# Side-chain choices for a minibinder against a Bet v I/major latex protein domain

An exposed protein strand poses a mixed chemical problem. Its backbone offers hydrogen bonds that water can also satisfy, while its side chains place oily surface close to charges of both signs. The target here, a Bet v I/Major latex protein domain-containing protein from Brassicales, presents such a site to a 94-residue minibinder. All structures and binding outcomes below are computed, not measured.

Target sequence: MATSGTYVTEVPLKGSAEKHYKRWRSENHLFPDAIGHHIQGVTIHDGEWDSHGAIKIWNYTCDGKPEVFKERREIDDETNSVTFRGLEGHVMETLKVYDVIFQFIQKSPEDIICKITMIWEKQNDDSPEPINYMKFVKSLAADMDDHVLKAT

Starting binder: SYEAMYRRAEEIATRVVEALNPLGARVKIAPIGDKLRIDVFNGNYPEGSALIIDGDDLFYQENGGAPEEKLDDSSLDKYIARMERLMVEAEEAQ

A model of the two together, with the target as the first chain:
């Protein structure tokens, strides 16, 4: 019975790893228009849209429930990865650690993957594992694919 | 070190996910004592077999038993192939 763990999965995507990365790294303001059934808003709490260490607040719907999430991001241009370090939000009511890493890897000229790593630790032994949030972030990456592809 | 074990666990998990991604595979890495346990699962069928990382050693453990087989790169491929078969069988049963 694990009180902490790491989930890993991959989402196959199309087009350019650099353009997908830029969307997640720097262009979160486009998310409500692109995938508004998932993400209703993103606002800057501190920093800029493209800043390492920026703090942003997300308004989203997961399993039909509107929620709020505040994160500090870390940017790694060497690996095309962005990390959202959980600070506050509905997810933090059951988790004391919730960090999500999105990495975009070019596999061929037209095919990429988004590797998603979720690092978590429960608030309490009785808290559920965050499998619903893992499914949610997979769907964000998958549904964003079409909008990034059309923009390329 | 524990950090090194975790990085190796991530490398193995990535290799497993890449091999099994068409079947919707997800991988969980979790501590078990001073070791790491790697489980493969999808939404339809929890897997009963696991990989155990103990320092520099990698073991295969079947369904709650003691670690039975030390693995190298070749035997890890056999584990991945076994997981694929189990996931396919679970989908066909549903």
């Amino acid at each position: 019975m694990a009180t902490s763990g790491t989930y890993v999965t991959e989402v196959p995507l199309k087009g350019s790893a650099e353009k997908h990365y830029k969307r997640w790294r720097s262009e979160n303001h486009l998310f409500p228009d692109a995938i508004g059934h998932h993400i209703q808003g993103v606002t800057i709490h501190d920093g800029e849209w493209d800043s390492h260490g920026a703090i942003k607040i997300w308004n989203y719907t997961c399993d039909g429930k509107p929620e709020v999430f505040k994160e500090r991001r870390e940017i790694d241009d060497e690996t095309n990865s962005v990390t959202f370090r959980g600070l506050e939000g509905h997810v933090m009511e059951t988790l004391k650690v919730y960090d999500v890493i999105f990495q975009f890897i070019q596999k061929s000229p037209e095919d990429i993957i988004c590797k998603i790593t979720m690092i978590w630790e429960k608030q309490n032994d009785d808290s559920p594992e965050p499998i619903n949030y893992m499914k949610f972030v997979k769907s964000l990456a998958a549904d964003m694919d079409d909008h990034v592809l059309k923009a390329t | 070190s524990y950090e090194a074990m975790y990085r190796r666990a991530e490398e193995i998990a990535t290799r497993v996910v890449e091999a099994l991604n068409p079947l919707g595979a997800r991988v969980k890495i979790a501590p078990i004592g001073d070791k790491l346990r790697i489980d493969v699962f999808n939404g339809n069928y929890p897997e009963g077999s696991a990989l155990i990382i103990d320092g520099d050693d990698l073991f295969y453990q079947e369904n709650g038993g003691a670690p039975e087989e030390k693995l190298d790169d070749s035997s890890l491929d056999k584990y991945i192939a076994r997981m694929e078969r189990l996931m396919v069988e679970a989908e066909e049963a549903q």

Each step alters the incumbent, the best design so far, and is compared with it. Target residues are always marked as such; all others belong to the binder.

## Step 1: alanine 25 to glutamine, isoleucine 29 to threonine

Loop residue Ala25 and first-strand residue Ile29 hydrogen-bond through their backbones to target Thr9 and Thr6, respectively. What happens when both become polar?

Result: Predicted binding is much weaker, and no reliable pose emerges. Although these bonds use the backbone, the side chains may help position it.

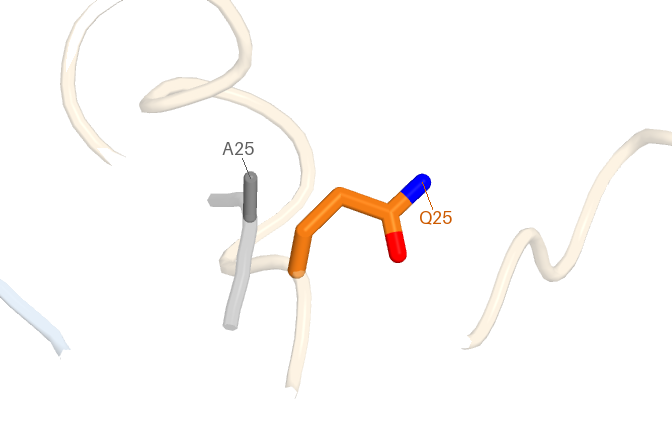
Alanine 25 to glutamine on the incumbent's pose, with old side chains gray, new ones orange and target residues blue, though none is near enough to appear here. In every panel, a dashed line is a polar contact in that particular model; the description keeps to bonds found in a majority of the models.

## Step 2: threonine 14 to phenylalanine, glutamate 18 to proline

In the first helix, Thr14 hydrogen-bonds to target Lys115, while Glu18 forms a salt bridge with target Lys107 beside the like-charged target Glu10. How do two rings fare here?

Result: The variant is predicted to bind far more weakly. It cannot be placed with confidence, perhaps because proline disrupts the helix or phenylalanine crowds the interface.

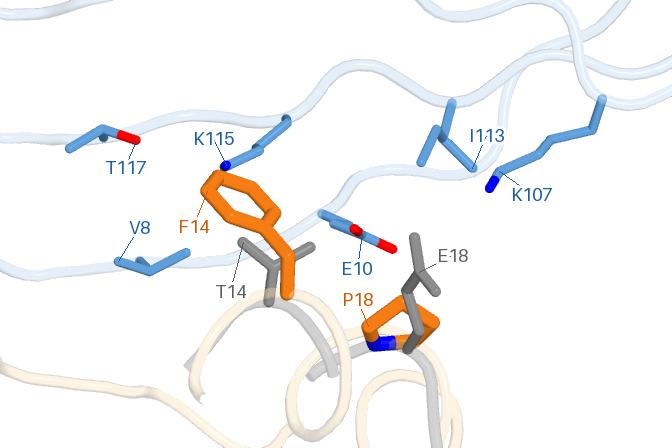
Threonine 14 to phenylalanine and glutamate 18 to proline, overlaid on the incumbent's pose near target Glu10, Lys107 and Lys115.

## Step 3: glutamate 18 to leucine, lysine 28 to asparagine

Glu18 meets target Glu10 and Lys107, and the strand's Lys28 lies against target Tyr7 and pairs with target Glu129. What does removing both charges do?

Result: Predicted binding is much weaker, with no dependable model of the complex. Giving up both salt bridges may outweigh any relief from repulsion.

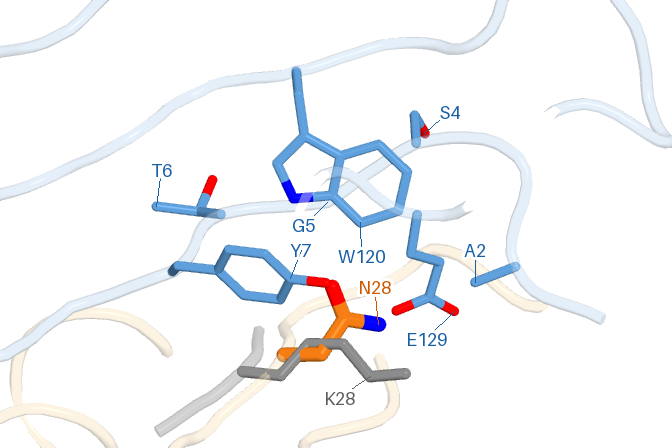
Lysine 28 to asparagine, with target Tyr7, Trp120 and Glu129.

## Step 4: valine 27 to leucine, lysine 28 to histidine

Val27 pairs backbone to backbone with target Val8, and Lys28 reaches target Tyr7 and Glu129. How does the strand respond to leucine and histidine?

Result: This design is predicted to bind much more weakly, and its placement is uncertain. Histidine, shorter and mostly neutral, probably replaces lysine poorly, though leucine may contribute.

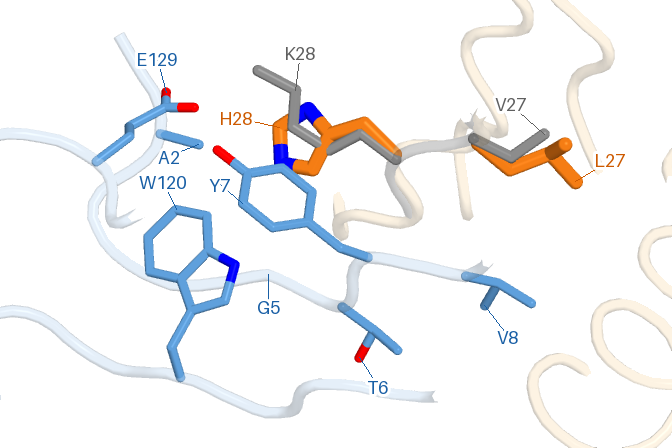
Valine 27 to leucine and lysine 28 to histidine, with target Tyr7, Val8 and Glu129.

## Step 5: glutamate 18 to serine, arginine 26 to isoleucine

Glu18 sits by target Glu10 and Lys107, while the strand's Arg26 rests on target Lys135 near target Lys138. What follows from shorter, neutral replacements?

Result: Predicted binding is much stronger, and this becomes the incumbent. Ser18 hydrogen-bonds to target Glu10, and Ile26 nestles against target Tyr7, Ile131 and Met134, although Phe41 leaves target Tyr7. Together the changes likely ease charge repulsion and bury hydrophobic surface.

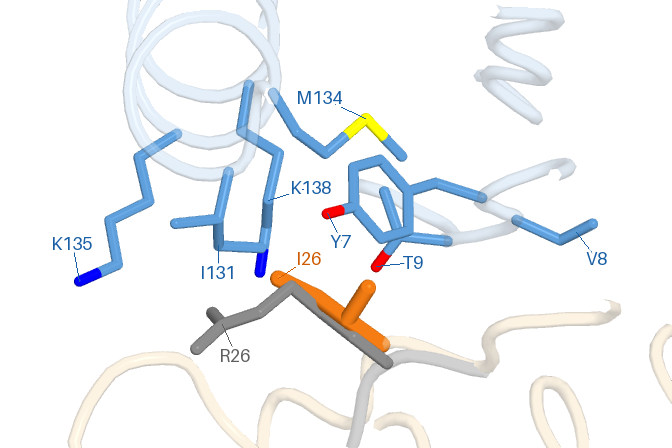
Arginine 26 to isoleucine, with target Tyr7, Ile131, Met134, Lys135 and Lys138.

## Step 6: tyrosine 6 to aspartate, valine 27 to threonine

Tyr6, in the first helix, touches and hydrogen-bonds to target Thr6, and Val27 pairs with target Val8. What does greater polarity bring?

Result: The variant is predicted to bind far more weakly and finds no convincing pose. Aspartate may lack tyrosine's reach, and threonine may put a hydroxyl in oily surroundings.

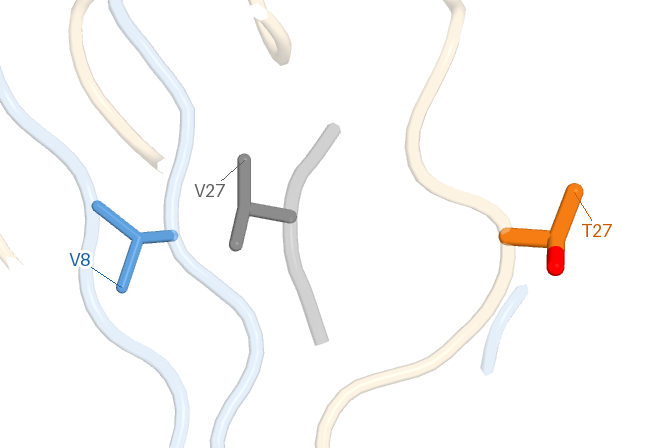
Valine 27 to threonine, overlaid on the incumbent's pose beside target Val8.

## Step 7: valine 27 to isoleucine, isoleucine 29 to methionine

Val27 and Ile29 pair with the backbone of target Val8 and Thr6. Does it matter which hydrophobic side chains they carry?

Result: Predicted binding is weaker. Both backbone bonds persist, Met29 touches target Thr6 and Asn21 meets target Glu10. However, Tyr6 loses its hydrogen bond and Thr14 its packing against target Lys115, suggesting a shifted helix.

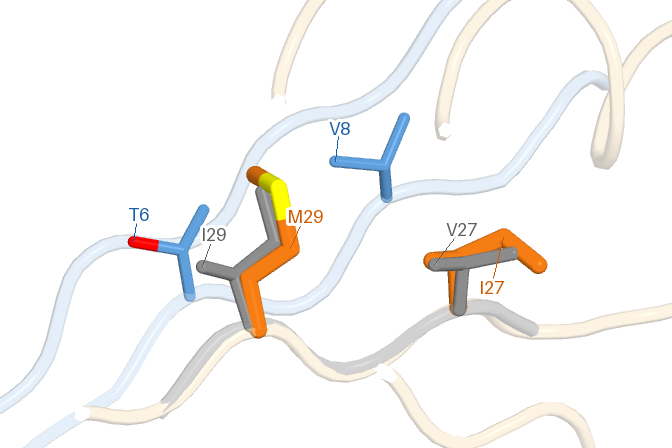
Valine 27 to isoleucine and isoleucine 29 to methionine, with target Thr6 and Val8.

## Step 8: tyrosine 6 to arginine, isoleucine 26 to valine

Tyr6 bonds to target Thr6, and Ile26 covers target Tyr7, Ile131 and Met134. What if the first gains a charge and the second shrinks?

Result: Predicted binding is about the same, so the incumbent stays. Arg6 keeps the hydrogen bond and Val26 still reaches target Tyr7 and Met134, which may explain the tolerance despite Ser18 losing its bond.

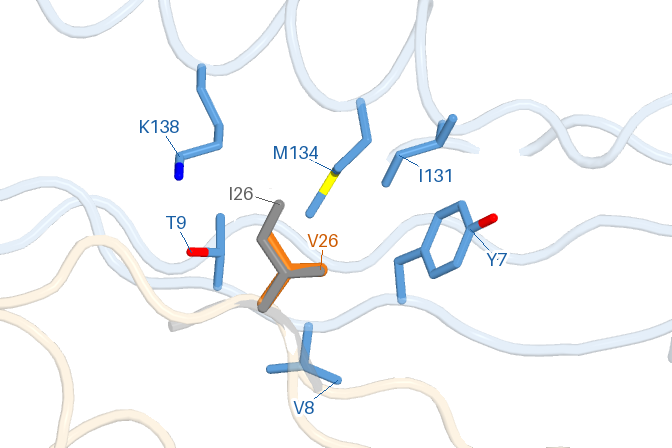
Isoleucine 26 to valine, with target Tyr7, Ile131 and Met134.

## Step 9: tyrosine 6 to phenylalanine, isoleucine 26 to arginine

Tyr6 hydrogen-bonds to target Thr6, and Ile26 occupies the hydrophobic patch around target Tyr7. What comes of removing the hydroxyl and restoring arginine?

Result: The design is predicted to bind more weakly. Phe6 makes no lasting contact, and Arg26 sits near target Lys135 and Lys138. Both the lost contacts and the repulsion plausibly matter.

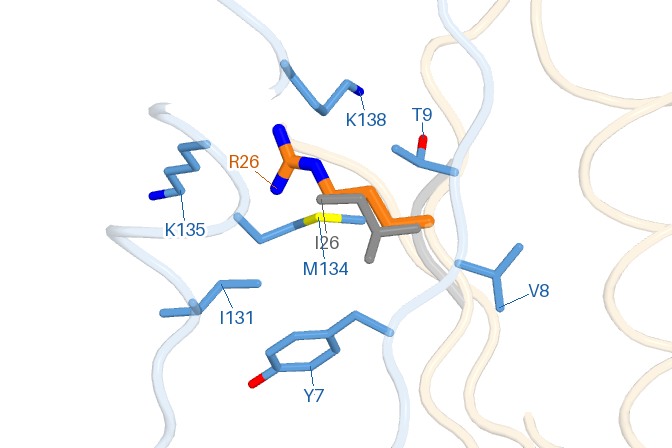
Isoleucine 26 to arginine, with target Tyr7, Met134, Lys135 and Lys138.

## Step 10: glycine 24 to tryptophan, isoleucine 26 to arginine

Gly24, in the loop, grazes target Lys138, while Ile26 covers the hydrophobic patch. How does arginine fare alongside a bulky loop residue?

Result: Predicted binding is much weaker. Trp24 only brushes target Lys138, Arg26 again faces that positive charge, and Thr14 loses its packing against target Lys115. Replacing flexible glycine may also strain the loop.

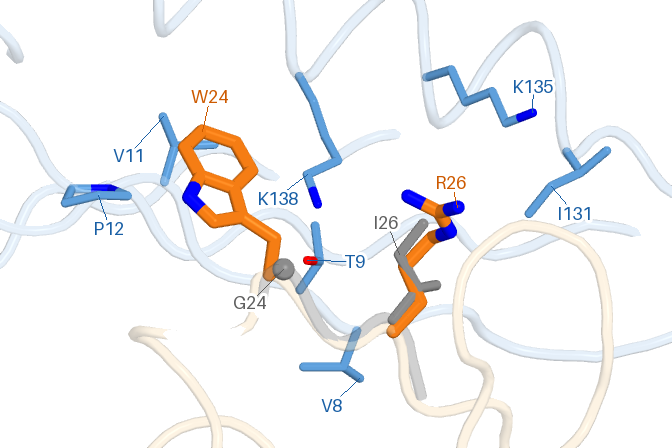
Glycine 24 to tryptophan and isoleucine 26 to arginine, with target Ile131, Lys135 and Lys138.

## Step 11: serine 18 to histidine, asparagine 21 to histidine

Ser18 hydrogen-bonds to target Glu10, and Asn21, a helical turn away, skims target Glu10, Val11 and Pro12. What do two histidines offer?

Result: Predicted binding is essentially unchanged, and neither change is kept. His18 preserves the bond, His21 leans on target Glu10 and Pro12, and Phe41 regains target Tyr7. The added contacts bring no evident benefit.

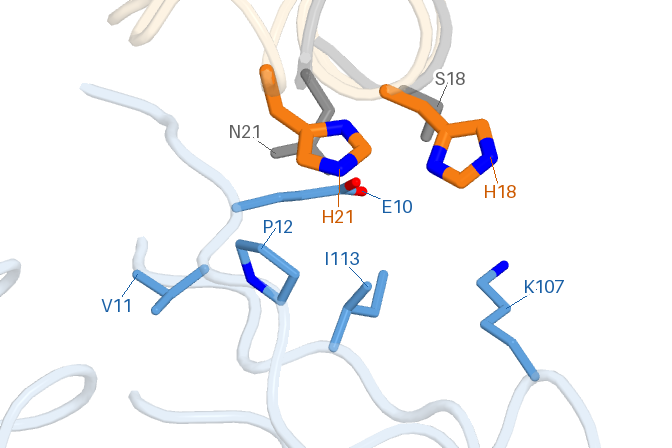
Serine 18 and asparagine 21 to histidine, with target Glu10, Pro12 and Lys107.

## Step 12: valine 27 to tyrosine, lysine 28 to glycine

Val27 pairs with target Val8, and Lys28 engages target Tyr7 and Glu129. What if one side chain grows and the other disappears?

Result: The variant is predicted to bind more weakly. Tyr27 adds packing against target Val8 and Arg37 takes over the salt bridge, but Gly28 scarcely reaches the target, and Tyr6 and Thr14 lose their hydrogen bonds. The losses appear to outweigh the gains.

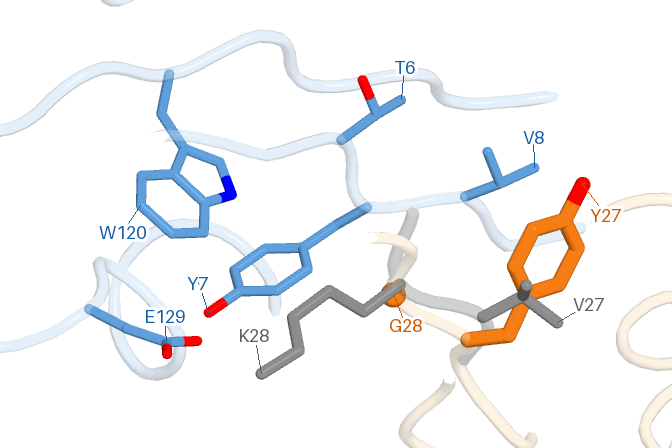
Valine 27 to tyrosine and lysine 28 to glycine, with target Tyr7, Val8 and Glu129.

## Step 13: valine 27 to tyrosine, proline 31 to histidine

Val27 bonds to target Val8, and Pro31, farther along the strand, lightly touches target Ser4. How does tyrosine fare with this partner?

Result: Predicted binding is far weaker. Tyr27 bonds to and rests against target Val8, but Val17 loses its contact there, and His31 remains peripheral. The tyrosine may crowd the helix, though the contacts hardly explain so large a drop.

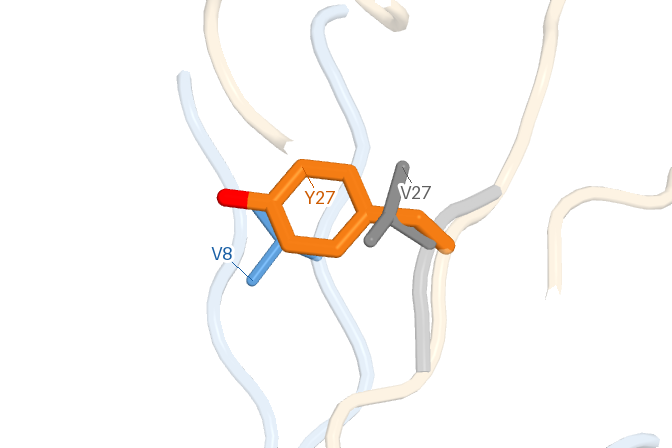
Valine 27 to tyrosine, with target Val8.

## Step 14: asparagine 21 to aspartate, alanine 30 to glutamine

Asn21 skims target Glu10 through Pro12, and the strand's Ala30 grazes target Ala2, Ser4 and Gly5. What do charge and length do at these margins?

Result: This design is predicted to bind more weakly. Gln30 makes only glancing contacts, while Asp21 brings a negative charge near target Glu10, a likely source of repulsion.

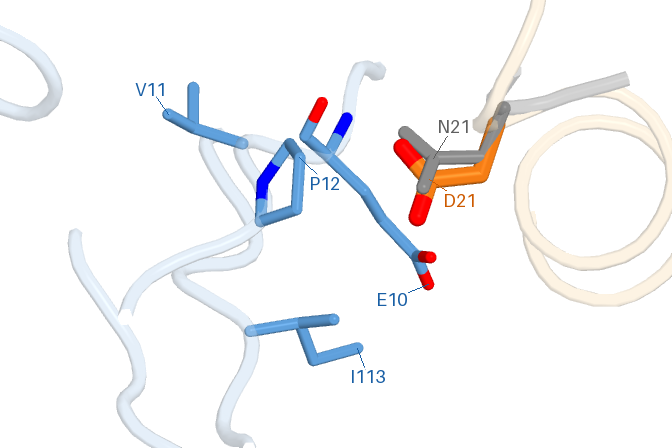
Asparagine 21 to aspartate, with target Glu10, Val11 and Pro12.

## Step 15: glutamate 10 to leucine, leucine 71 to isoleucine

Neither the binder's Glu10, in the first helix, nor Leu71, in a loop, contacts the target steadily. Does replacing them matter?

Result: The variant is predicted to bind much more tightly and becomes the incumbent. Leu10 just brushes target Thr6 and Val8, and Ile71 has no lasting contact. Asn21 gains a hydrogen bond to target Glu10 as Ser18 loses its own, and Ile26 leaves target Ile131 and Met134. These contacts do not explain the gain; leucine might shelter the paired strands, or either change might steady the fold.

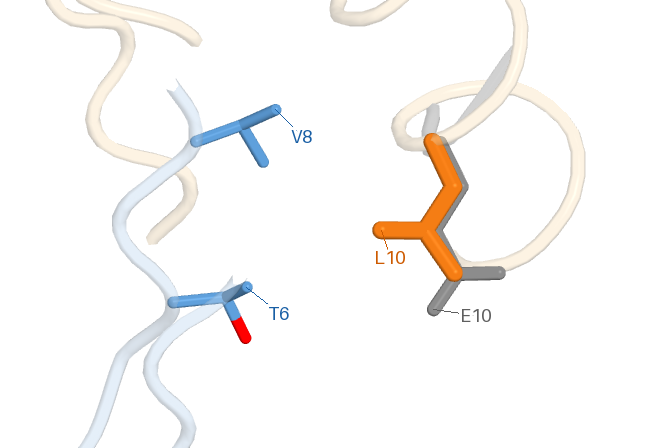
Glutamate 10 to leucine, with target Thr6 and Val8.

## Step 16: valine 17 to serine, alanine 25 to asparagine

The helix's Val17 lies across target Val8, Thr9 and Glu10, and Ala25 bonds to target Thr9. How do polar replacements compare?

Result: Predicted binding is weaker. Ser17 hydrogen-bonds to the backbone of target Glu10, Asn25 keeps the loop's backbone bond, and Ile26 regains target Ile131 and Met134. These probably fail to repay the loss of valine's packing.

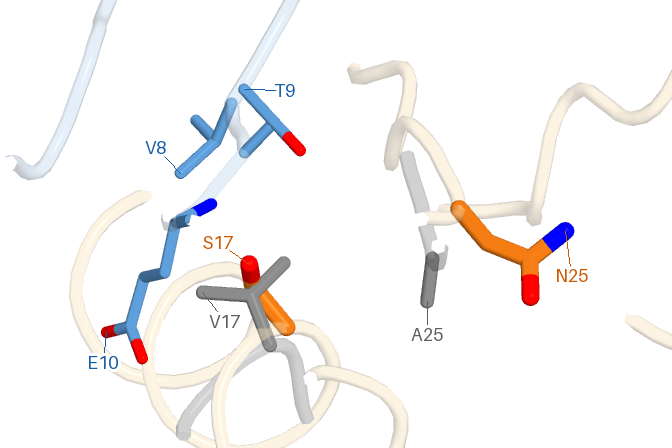
Valine 17 to serine and alanine 25 to asparagine, with target Val8, Thr9 and Glu10.

## Step 17: alanine 25 to histidine, valine 27 to tyrosine

Ala25 and Val27 make backbone bonds to target Thr9 and Val8. What happens when both carry aromatic rings?

Result: The design is predicted to bind much more weakly. Both bonds survive and Ile26 extends its packing, but Ala13 loses target Val8, and Ser18 replaces Asn21 in bonding to target Glu10. The added bulk may displace the helix.

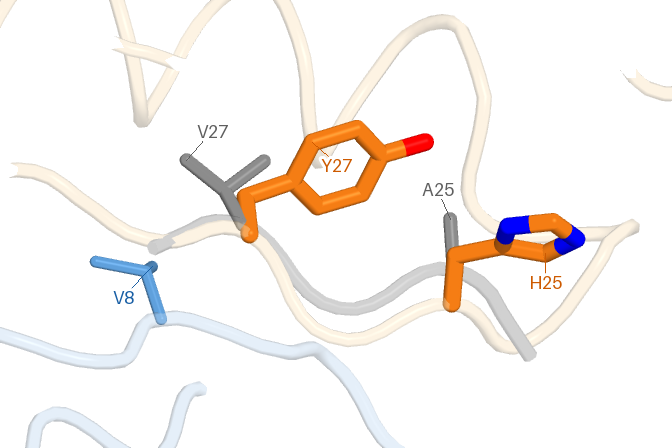
Alanine 25 to histidine and valine 27 to tyrosine, with target Val8.

## What this target asks of a binder

The best design comes from step 15 and is predicted to bind much more tightly than the start, with a confidently modelled interface. It carries glutamate 10 to leucine, glutamate 18 to serine, arginine 26 to isoleucine and leucine 71 to isoleucine.

Final binder: SYEAMYRRALEIATRVVSALNPLGAIVKIAPIGDKLRIDVFNGNYPEGSALIIDGDDLFYQENGGAPEEKIDDSSLDKYIARMERLMVEAEEAQ

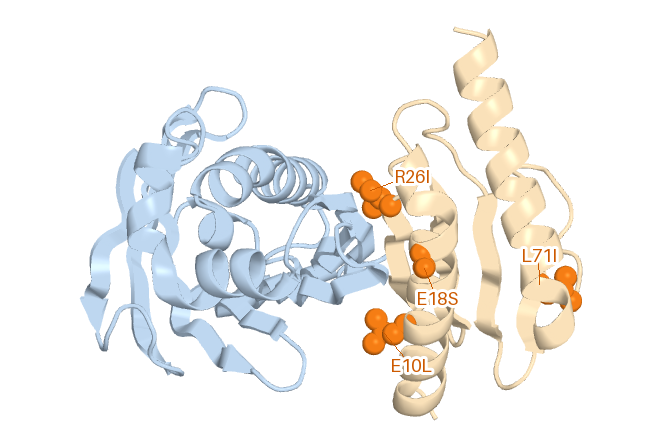
The final complex, with the target pale blue, the binder pale orange and side chains that differ from the start as orange spheres.

The predictions favor a strand that pairs with target Val8 and Thr6 through Val27 and Ile29, preceded by small loop residues, Gly24 and Ala25, whose backbones bond to target Lys138 and Thr9. Position 26 suits a branched hydrophobic side chain against target Tyr7. Lys28 supplies a positive partner for target Glu129, and Phe41 covers target Ile131.

Along the helix, they favor compact nonpolar residues at 13 and 17 over target Val8, with leucine at 10 nearby, and an uncharged polar residue at 18. Hydrogen-bonding side chains at 6, 14 and 21 meet target Thr6, Lys115 and Glu10, respectively.

Because the changes come in pairs, preferences at single positions remain inferences. Within that limit, the predictions argue against negative charge beside target Glu10, positive charge at 26, proline within the helix, and extra bulk at 24, 25 or 27.